The binder covered an exposed strand edge and the neighbouring helix and loops of an N-acetyltransferase domain-containing protein from Cyanobacteriota. All structures and outcomes described here were model predictions rather than experimental results.

Target sequence: MRTAYKNFLIRNWEKSDGFANAKGERTPASEVIRSVLSEYGLGWEPNGADRDVLQVQECYLATGGEFWVIEHQNQIVGTAAYYPIHRGEKAVEIRKMYLLPSARGLGLGKYLLQKLEEAIASRGFQQIWIETKERVSRSRQTV

Starting binder, a 65-residue minibinder: MKKYSNVFIIAKILQGKVLSVEVDDDGELYIIVESKKGLIWGLRESKDDKADIPFVIDDDEDDDQ

Here is the predicted structure of the unmutated complex.
């Protein structure tokens, strides 16, 4: 999958997107997610809730899901993903829908939801689950 | 300045048929929507989640059409 929205490119995650390579010239998808979590004062849990973004092949692709990256000027600025879940049959969960601030307010979130539904429906799924946080920031857990 | 929660924003974007709006025993908001394509969306807002909960999408405040 490869499509454009304004000056953004939406495409499937590739193995090179998971690497914080030694050159550090391109931000891996996991760092985009970590950056958004930090912006909202949320923890990064690479051995827990965020293990899936470090193991995209195993957690998304091998289970029959997809993991997409959003690029602007050859840099990853967002993610969107889904995988099948065992809530009856023909159900998926959308996960890891994150955009850096520079990619927000442009209608991209709505576009991504529409493209995700198209992809999910075309594969014969009938139920889509999404669990989100309240938009207002919270995270004052330290002191 | 507080906006709608993300589950209401998503439900509005889908422009489908809202089948139920509930608050469960834990106080979490739960919306079931049938989309125009006939898919069923289960939308859940988490209050005291851990980091394993999918995160907020952007909203488009000008998209009221």
């Amino acid at each position: 999958m490869r499509t454009a929205y304004k000056n953004f490119l939406i495409r499937n995650w590739e193995k090179s997107d998971g690497f914080a390579n030694a050159k550090g010239e391109r931000t891996p998808a996991s760092e985009v997610i970590r950056s958004v979590l930090s912006e909202y004062g949320l923890g990064w849990e690479p051995n827990g809730a965020d293990r899936d973004v470090l193991q995209v092949q195993e957690c998304y692709l091998a289970t029959g899901g997809e993991f997409w990256v959003i690029e602007h000027q050859n840099q990853i600025v967002g993610t969107a993903a889904y995988y099948p879940i065992h809530r009856g049959e023909k159900a998926v969960e959308i996960r890891k829908m994150y955009l850096l601030p520079s990619a927000r307010g442009l209608g991209l979130g709505k576009y991504l939801l529409q493209k995700l539904e198209e992809a999910i429906a075309s594969r014969g799924f009938q139920q889509i689950w999404i669990e989100t946080k309240e938009r207002v920031s919270r995270s004052r857990q330290t002191v | 300045m507080k906006k709608y929660s993300n589950v209401f924003i998503i439900a509005k974007i889908l422009q489908g048929k809202v089948l139920s709006v509930e608050v469960d025993d834990d106080g979490e908001l739960y919306i079931i929507v049938e989309s125009k394509k006939g898919l069923i969306w289960g939308l859940r807002e988490s209050k005291d989640d851990k980091a394993d909960i999918p995160f907020v999408i952007d909203d488009d405040e000008d998209d009221d059409q």

At the start, the binder's third strand paired with the target backbone from Gln126 to Thr132. Binder Trp41 lay against target Ile94, Leu113 and Ile128 and hydrogen-bonded to Glu117. Ile10 and Ile13 of the binder's helix also met target Leu113, and a long acidic tail trailed across the target.

## Mutant 1: positions 44, 59 and 60

With Arg44 to Tyr, Asp59 to Glu and Asp60 to Glu, the binder scored level with the starting design. Tyr44 kept the strand pairing and removed a positive charge near target Arg87. Glu59 preserved a salt bridge to target Arg135, while Glu60 lost touch with Gly107. The mutations were not kept.

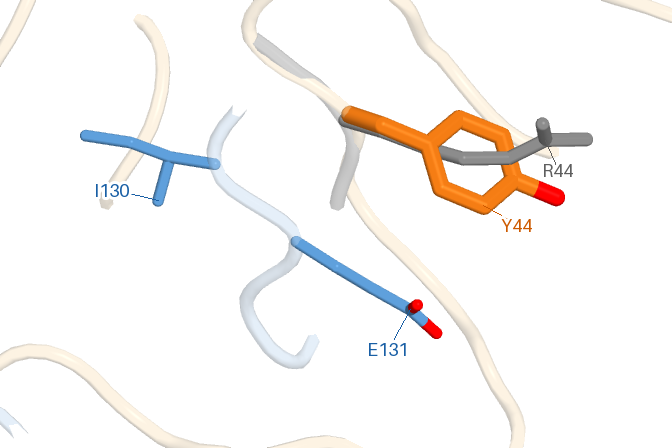
Arg44 to Tyr beside target Ile130 and Glu131, with the old side chain gray, the new one orange and target residues blue. Here and below, any dashes link polar atoms that lie close in one sampled model; some don't hold up in repeat predictions, and the text doesn't count them.

## Mutant 2: positions 43, 52 and 56

Leu43 to Lys, Asp52 to Glu and Val56 to Ile made the modelled interaction much weaker. The pose shifted, and Lys43 traded leucine's hydrophobic contact with target Ile130 for a salt bridge to Glu134. Glu52 stayed peripheral, while Ile56 settled against target Tyr98, Leu99 and Arg104. Charging a hydrophobic position may have been the cost, but it was not tested alone.

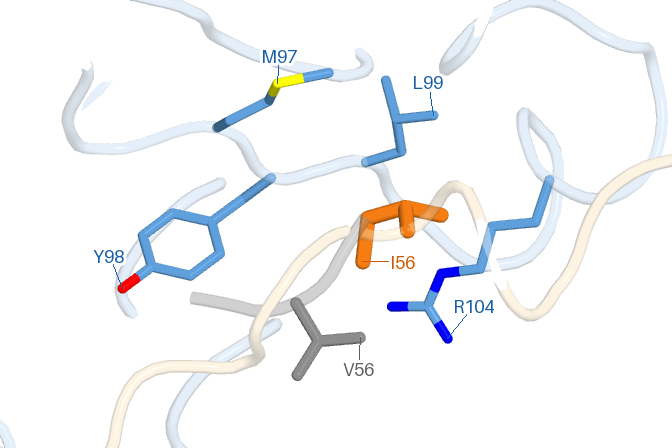
Val56 to Ile near target Met97, Tyr98, Leu99 and Arg104, with the old binder laid onto the new pose.

## Mutant 3: position 49

Asp49 to Ser left predicted affinity essentially unchanged. Serine gave up the salt bridge to target Lys133, suggesting that this ion pair contributed little.

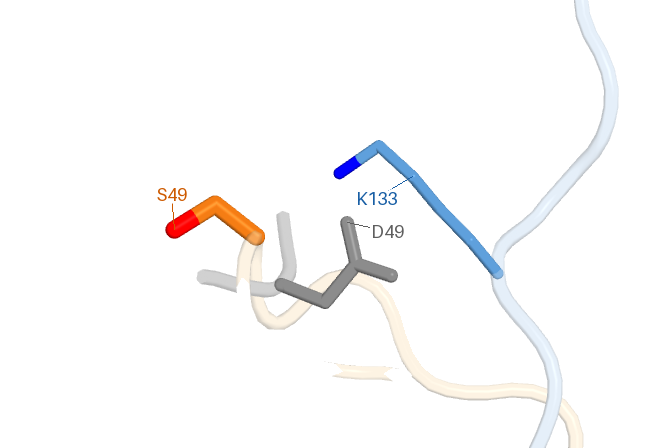
Asp49 to Ser beside target Lys133.

## Mutant 4: positions 32, 35 and 58

The combination of Ile32 to Leu, Ser35 to His and Asp58 to Asn scored about the same as the working design. Leu32 still rested on target Trp129, and His35 kept the hydrogen bond to Glu117. Asn58 lost the contacts with target Arg104 and Gly105, at no evident net cost.

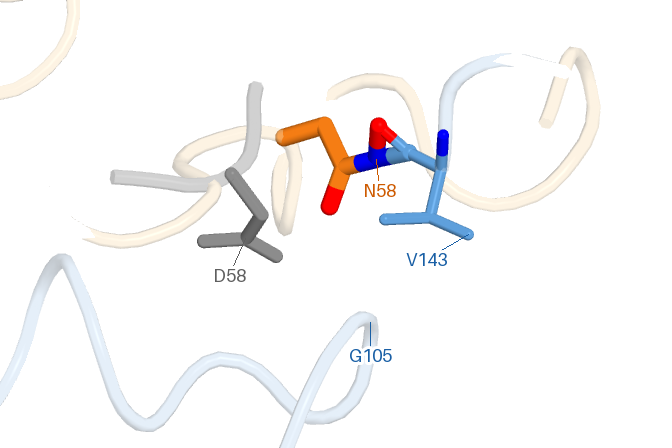
Asp58 to Asn with target Gly105 and Val143, the old binder laid onto the new pose.

## Mutant 5: positions 42, 45 and 63

Gly42 to Tyr, Glu45 to Ala and Asp63 to Glu left the binder about as likely to bind, by the model. In a shifted pose, Tyr42 covered target Gln127 and Trp129, but binder Tyr30 and Ile32 left Trp129, so one contact may simply have replaced others. Ala45 lost contact with target Glu134, and position 63 remained free. The starting design stayed in place.

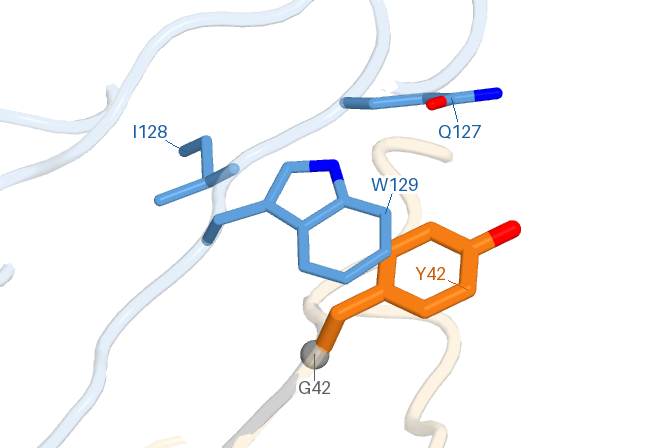
Gly42 to Tyr beside target Gln127, Ile128 and Trp129.

## Mutant 6: positions 42, 52 and 53

Gly42 to His, Asp52 to Asn and Ile53 to Leu strengthened the modelled interaction, and this mutant became the working design. The pose shifted. His42 retained glycine's strand pairing while adding a hydrogen bond to target Gln127 and contact with Trp129.

Asp52 had only skimmed the surface, whereas Asn52 hydrogen-bonded to the target backbone at Ile94, Lys96, Met97 and Glu131. An amide can donate hydrogen bonds as well as accept them, which may suit this site better than a carboxylate. Position 53, also previously peripheral, now placed leucine against target Tyr40 and Tyr98. No single mutation could be credited.

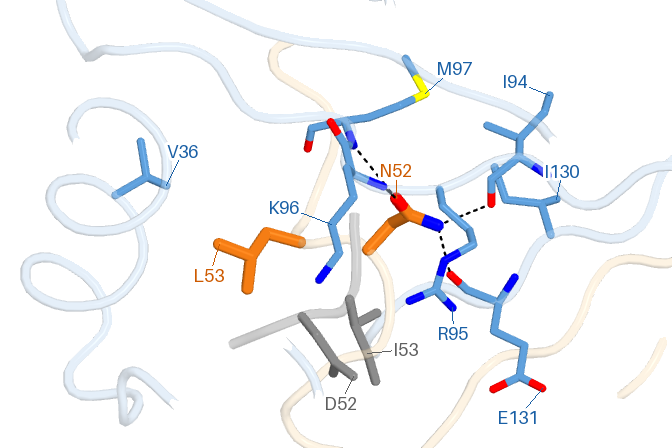
Asp52 to Asn and Ile53 to Leu near target Val36, Ile94 to Met97, Ile130 and Glu131, with the old binder laid onto the new pose.

## Mutant 7: position 28

Glu28 to Leu was expected to enhance affinity and was carried forward. The glutamate had made no lasting contact, while leucine leaned against target Glu134. Nearby, binder Ser46 gained backbone pairing with Glu134, and Pro54 reached Val136. Replacing an acid with a nonpolar side chain probably helped the binder settle against this acidic stretch.

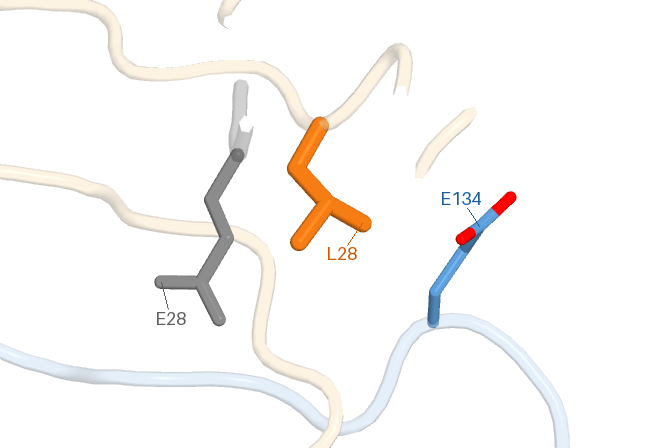
Glu28 to Leu beside target Glu134.

## Mutant 8: positions 44, 48 and 51

Arg44 to Glu, Asp48 to Glu and Ala51 to Gln scored below the working design. Glu44 formed a salt bridge with target Arg87 but put a negative charge beside Glu131, while Glu48 moved away from that residue. Gln51 lost alanine's close fit against target Glu131, Thr132 and Lys133, perhaps through its bulk.

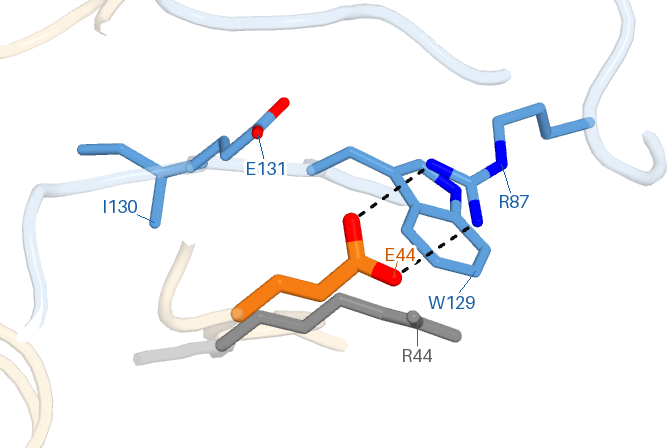
Arg44 to Glu among target Arg87, Trp129, Ile130 and Glu131.

## Mutant 9: position 50

The modelled interaction held steady with Lys50 to Arg. Arginine preserved the salt bridge to target Asp50 and the hydrogen bond to the Gly43 backbone. It reached target Leu37 but also approached the positive Lys96. Either base appeared to serve, and lysine stayed.

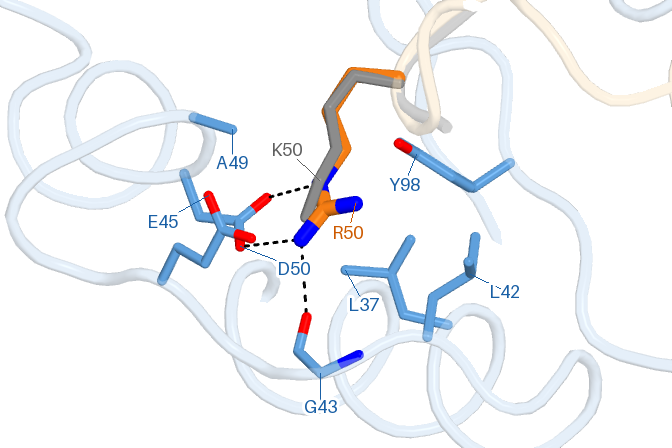
Lys50 to Arg near target Leu37, Gly43, Ala49 and Asp50.

## Mutant 10: position 44

Arg44 to Lys was not expected to alter affinity appreciably. Lysine reproduced the strand pairing, the contact with target Trp129 and the like-charge approach to Arg87, so arginine's guanidinium seemed unnecessary.

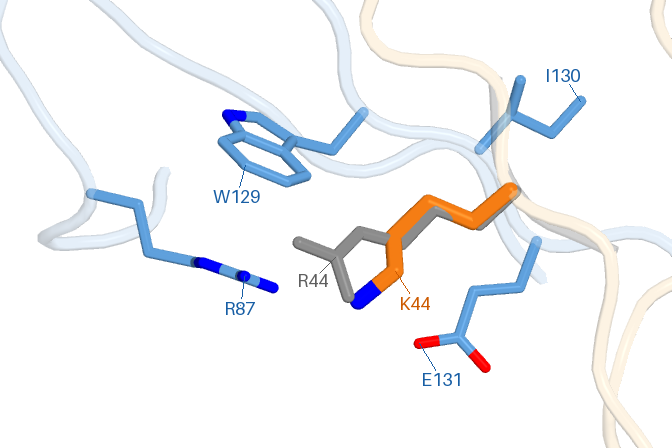
Arg44 to Lys among target Arg87, Trp129, Ile130 and Glu131.

## Mutant 11: positions 42, 51 and 53

His42 to Pro, Ala51 to Gly and Leu53 to Asp made binding less likely, by the model. Proline, which has no backbone NH, lost the pairing with target Ile128 as well as histidine's bond to Gln127. Gly51 made no stable contact. Asp53 left target Tyr40 and formed a salt bridge with Lys96. Any of these changes could have contributed.

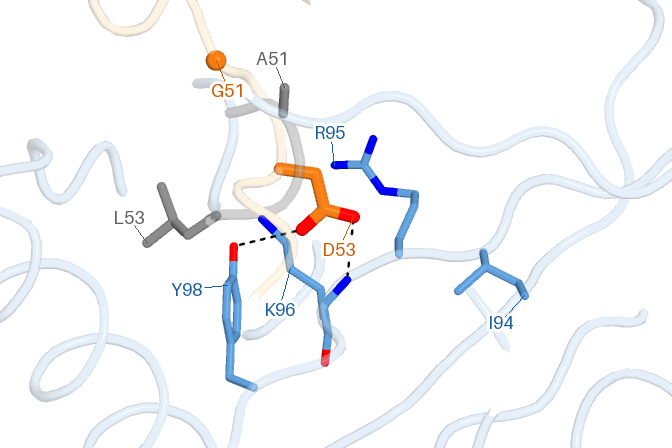
Leu53 to Asp and Ala51 to Gly near target Ile94, Arg95, Lys96 and Tyr98, with the old binder laid onto the new pose.

## Mutant 12: positions 14, 28 and 51

Together, Leu14 to Met, Leu28 to Ala and Ala51 to Leu weakened the modelled interaction. Met14 gained contact with target Glu117, but Ala28 no longer reached Glu134, and Leu51 lost alanine's seat on Glu131 to Lys133. The pose shifted, and binder Ser46 lost its pairing with target Glu134. Position 28 may have become too small, or position 51 too large.

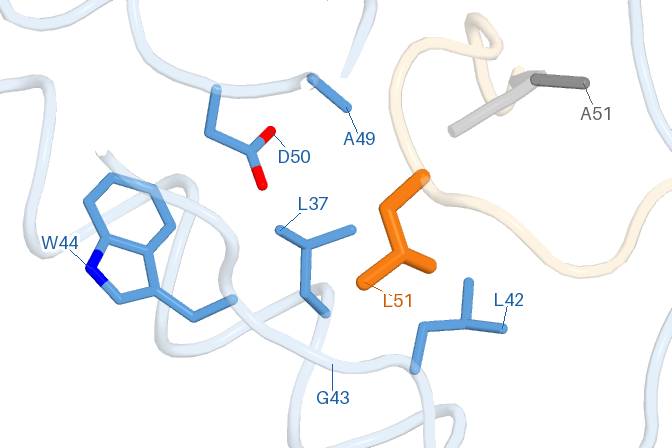
Ala51 to Leu with target Leu37, Leu42, Gly43, Trp44, Ala49 and Asp50, the old binder laid onto the new pose.

## Mutant 13: positions 6, 7 and 46

Asn6 to Gln, Val7 to Ile and Ser46 to Arg were expected to reduce affinity. Gln6 and Ile7 both touched target Thr132, and Arg46 replaced serine's hydrogen bond to Glu131 with a salt bridge. The pose shifted, and binder Arg44 left target Trp129. The larger side chains may have crowded the strand, though the contacts gave no clear cause.

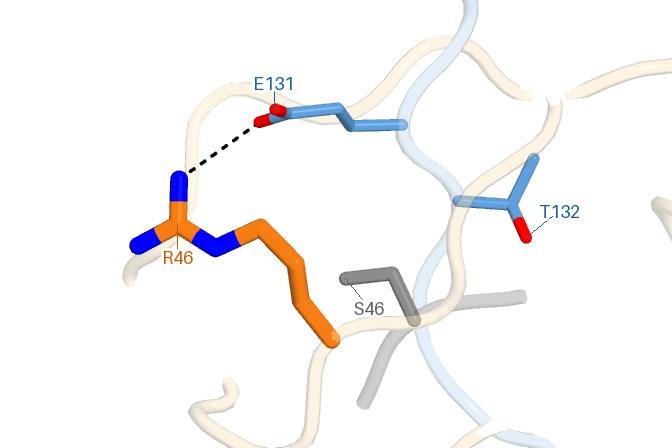
Ser46 to Arg beside target Glu131 and Thr132.

## Mutant 14: positions 6, 48 and 55

A mutant carrying Asn6 to Asp, Asp48 to Ile and Phe55 to Pro scored below the working design. Asp6 stayed on target Thr132, and Ile48 removed a like charge near Glu131 but only grazed Lys133. Pro55 kept phenylalanine's contact with target Tyr40 while losing Val36, Leu99 and Arg104. The pose shifted, and new salt bridges from the tail to target Arg138 did not make up the loss.

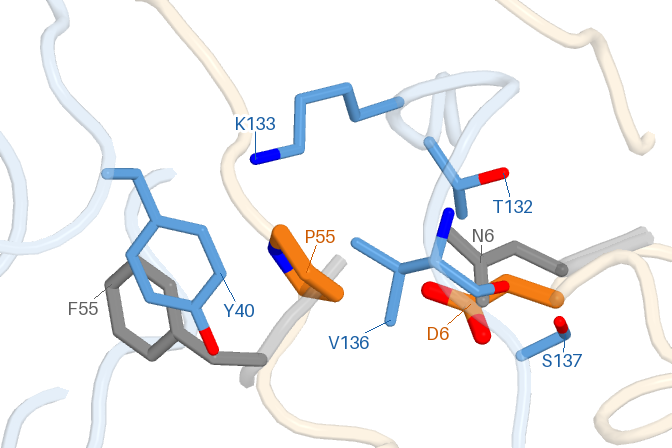
Phe55 to Pro and Asn6 to Asp with target Tyr40, Thr132, Lys133, Val136 and Ser137, the old binder laid onto the new pose.

## Mutant 15: position 55

Phe55 to Gly scored on a par with the working design, which was retained. The ring's contacts with target Val36, Tyr40, Leu99 and Arg104 gave way to a backbone hydrogen bond with Tyr40. The ring thus appeared dispensable, and its removal alone was unlikely to explain mutant 14.

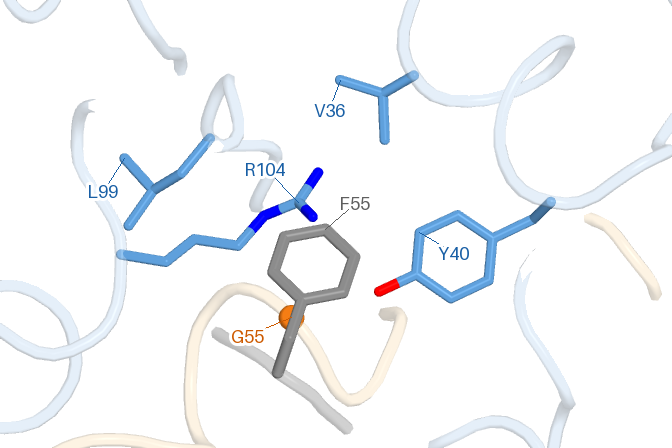
Phe55 to Gly near target Val36, Tyr40, Leu99 and Arg104.

## Mutant 16: position 6

On its own, Asn6 to Asp made no real difference to the modelled interaction. Aspartate touched target Thr132 as asparagine had. By inference, this left Ile48, Pro55 or the combination as the likelier problem in mutant 14.

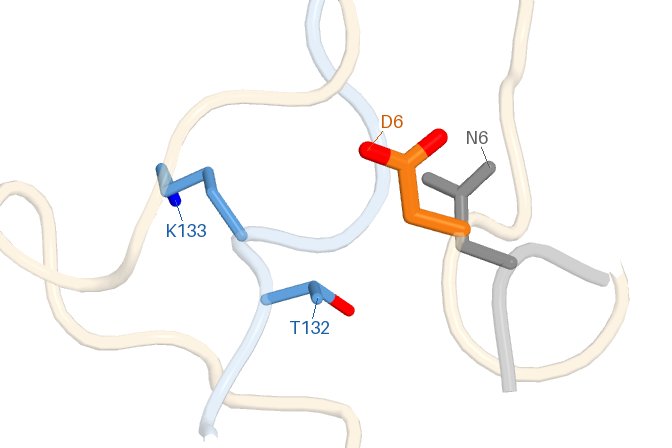
Asn6 to Asp beside target Thr132 and Lys133.

## Mutant 17: position 53

With Leu53 to Met, predicted affinity stayed about the same. Methionine lay against target Tyr40, Tyr98 and Lys133 just as leucine had, consistent with a site that accepts either nonpolar chain. Leucine was retained.

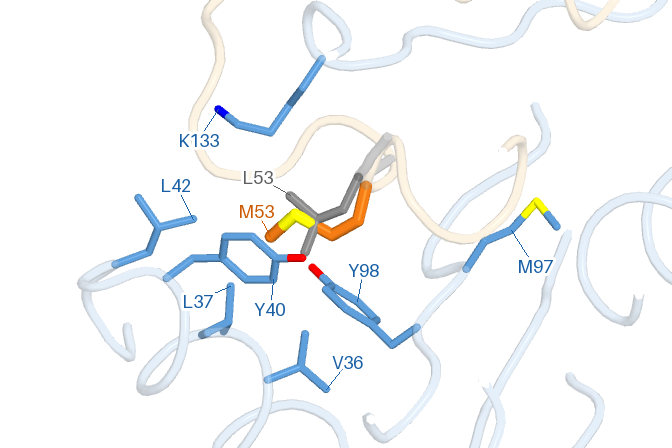
Leu53 to Met near target Tyr40, Tyr98 and Lys133.

## Mutant 18: position 28

Leu28 to Asp left the binder less likely to bind, by the model. Aspartate lost the contact with target Glu134, and elsewhere binder Arg44 left Trp129 and Lys50 lost its bond to the Gly43 backbone. As with the original glutamate, an acid seemed poorly suited to this acidic neighbourhood.

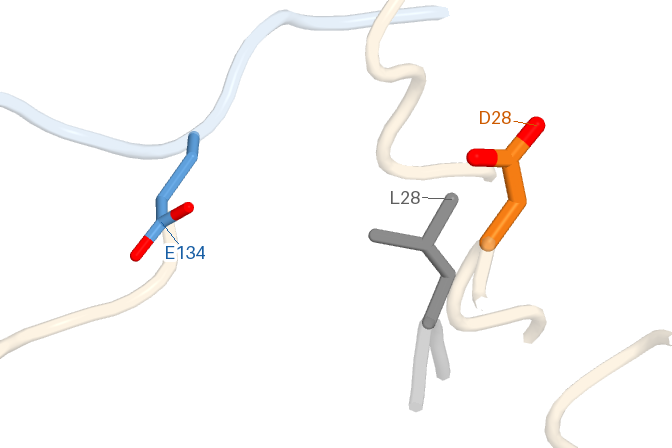
Leu28 to Asp beside target Glu134.

## What the target wants

The best design was mutant 7, which carried Glu28 to Leu, Gly42 to His, Asp52 to Asn and Ile53 to Leu. It scored far above the start, with a confidently predicted interface.

Final binder: MKKYSNVFIIAKILQGKVLSVEVDDDGLLYIIVESKKGLIWHLRESKDDKANLPFVIDDDEDDDQ

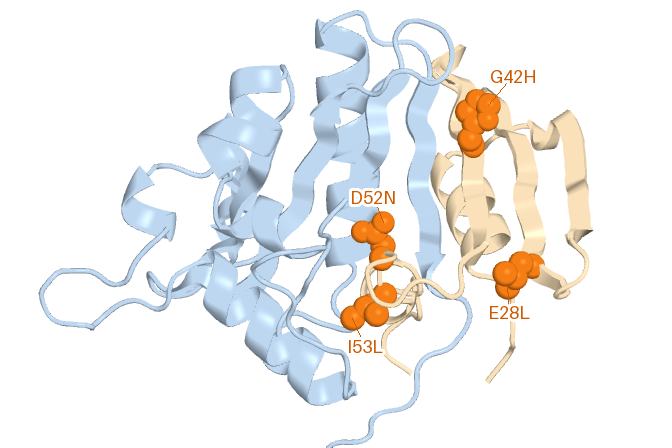
The final complex, with the target pale blue, the binder pale orange and side chains that differ from the start as orange spheres.

The predictions favored a binder strand paired along target Gln126 to Glu134, beside hydrophobic contacts from binder Ile10, Leu39 and Trp41, none of which was varied. The clearest single preference was for leucine over an acid at binder position 28, next to target Glu134. His42, Asn52 and Leu53 were favored as a set, supplying a hydrogen-bonding ring over target Gln127 and Trp129, an amide for exposed target backbone, and a nonpolar chain against Tyr40 and Tyr98.

Binder position 53 also accepted methionine, positions 44 and 50 took either lysine or arginine, and the Phe55 ring could be spared. Alanine looked best at 51, since larger and smaller replacements all lost its contacts, although each came with other mutations. With the same caveat, the predictions argued against proline at 42 and against charging Leu43 or Leu53. New salt bridges appeared in several lower-scoring mutants, so the model gave little reason to trade close nonpolar fit or backbone pairing for them.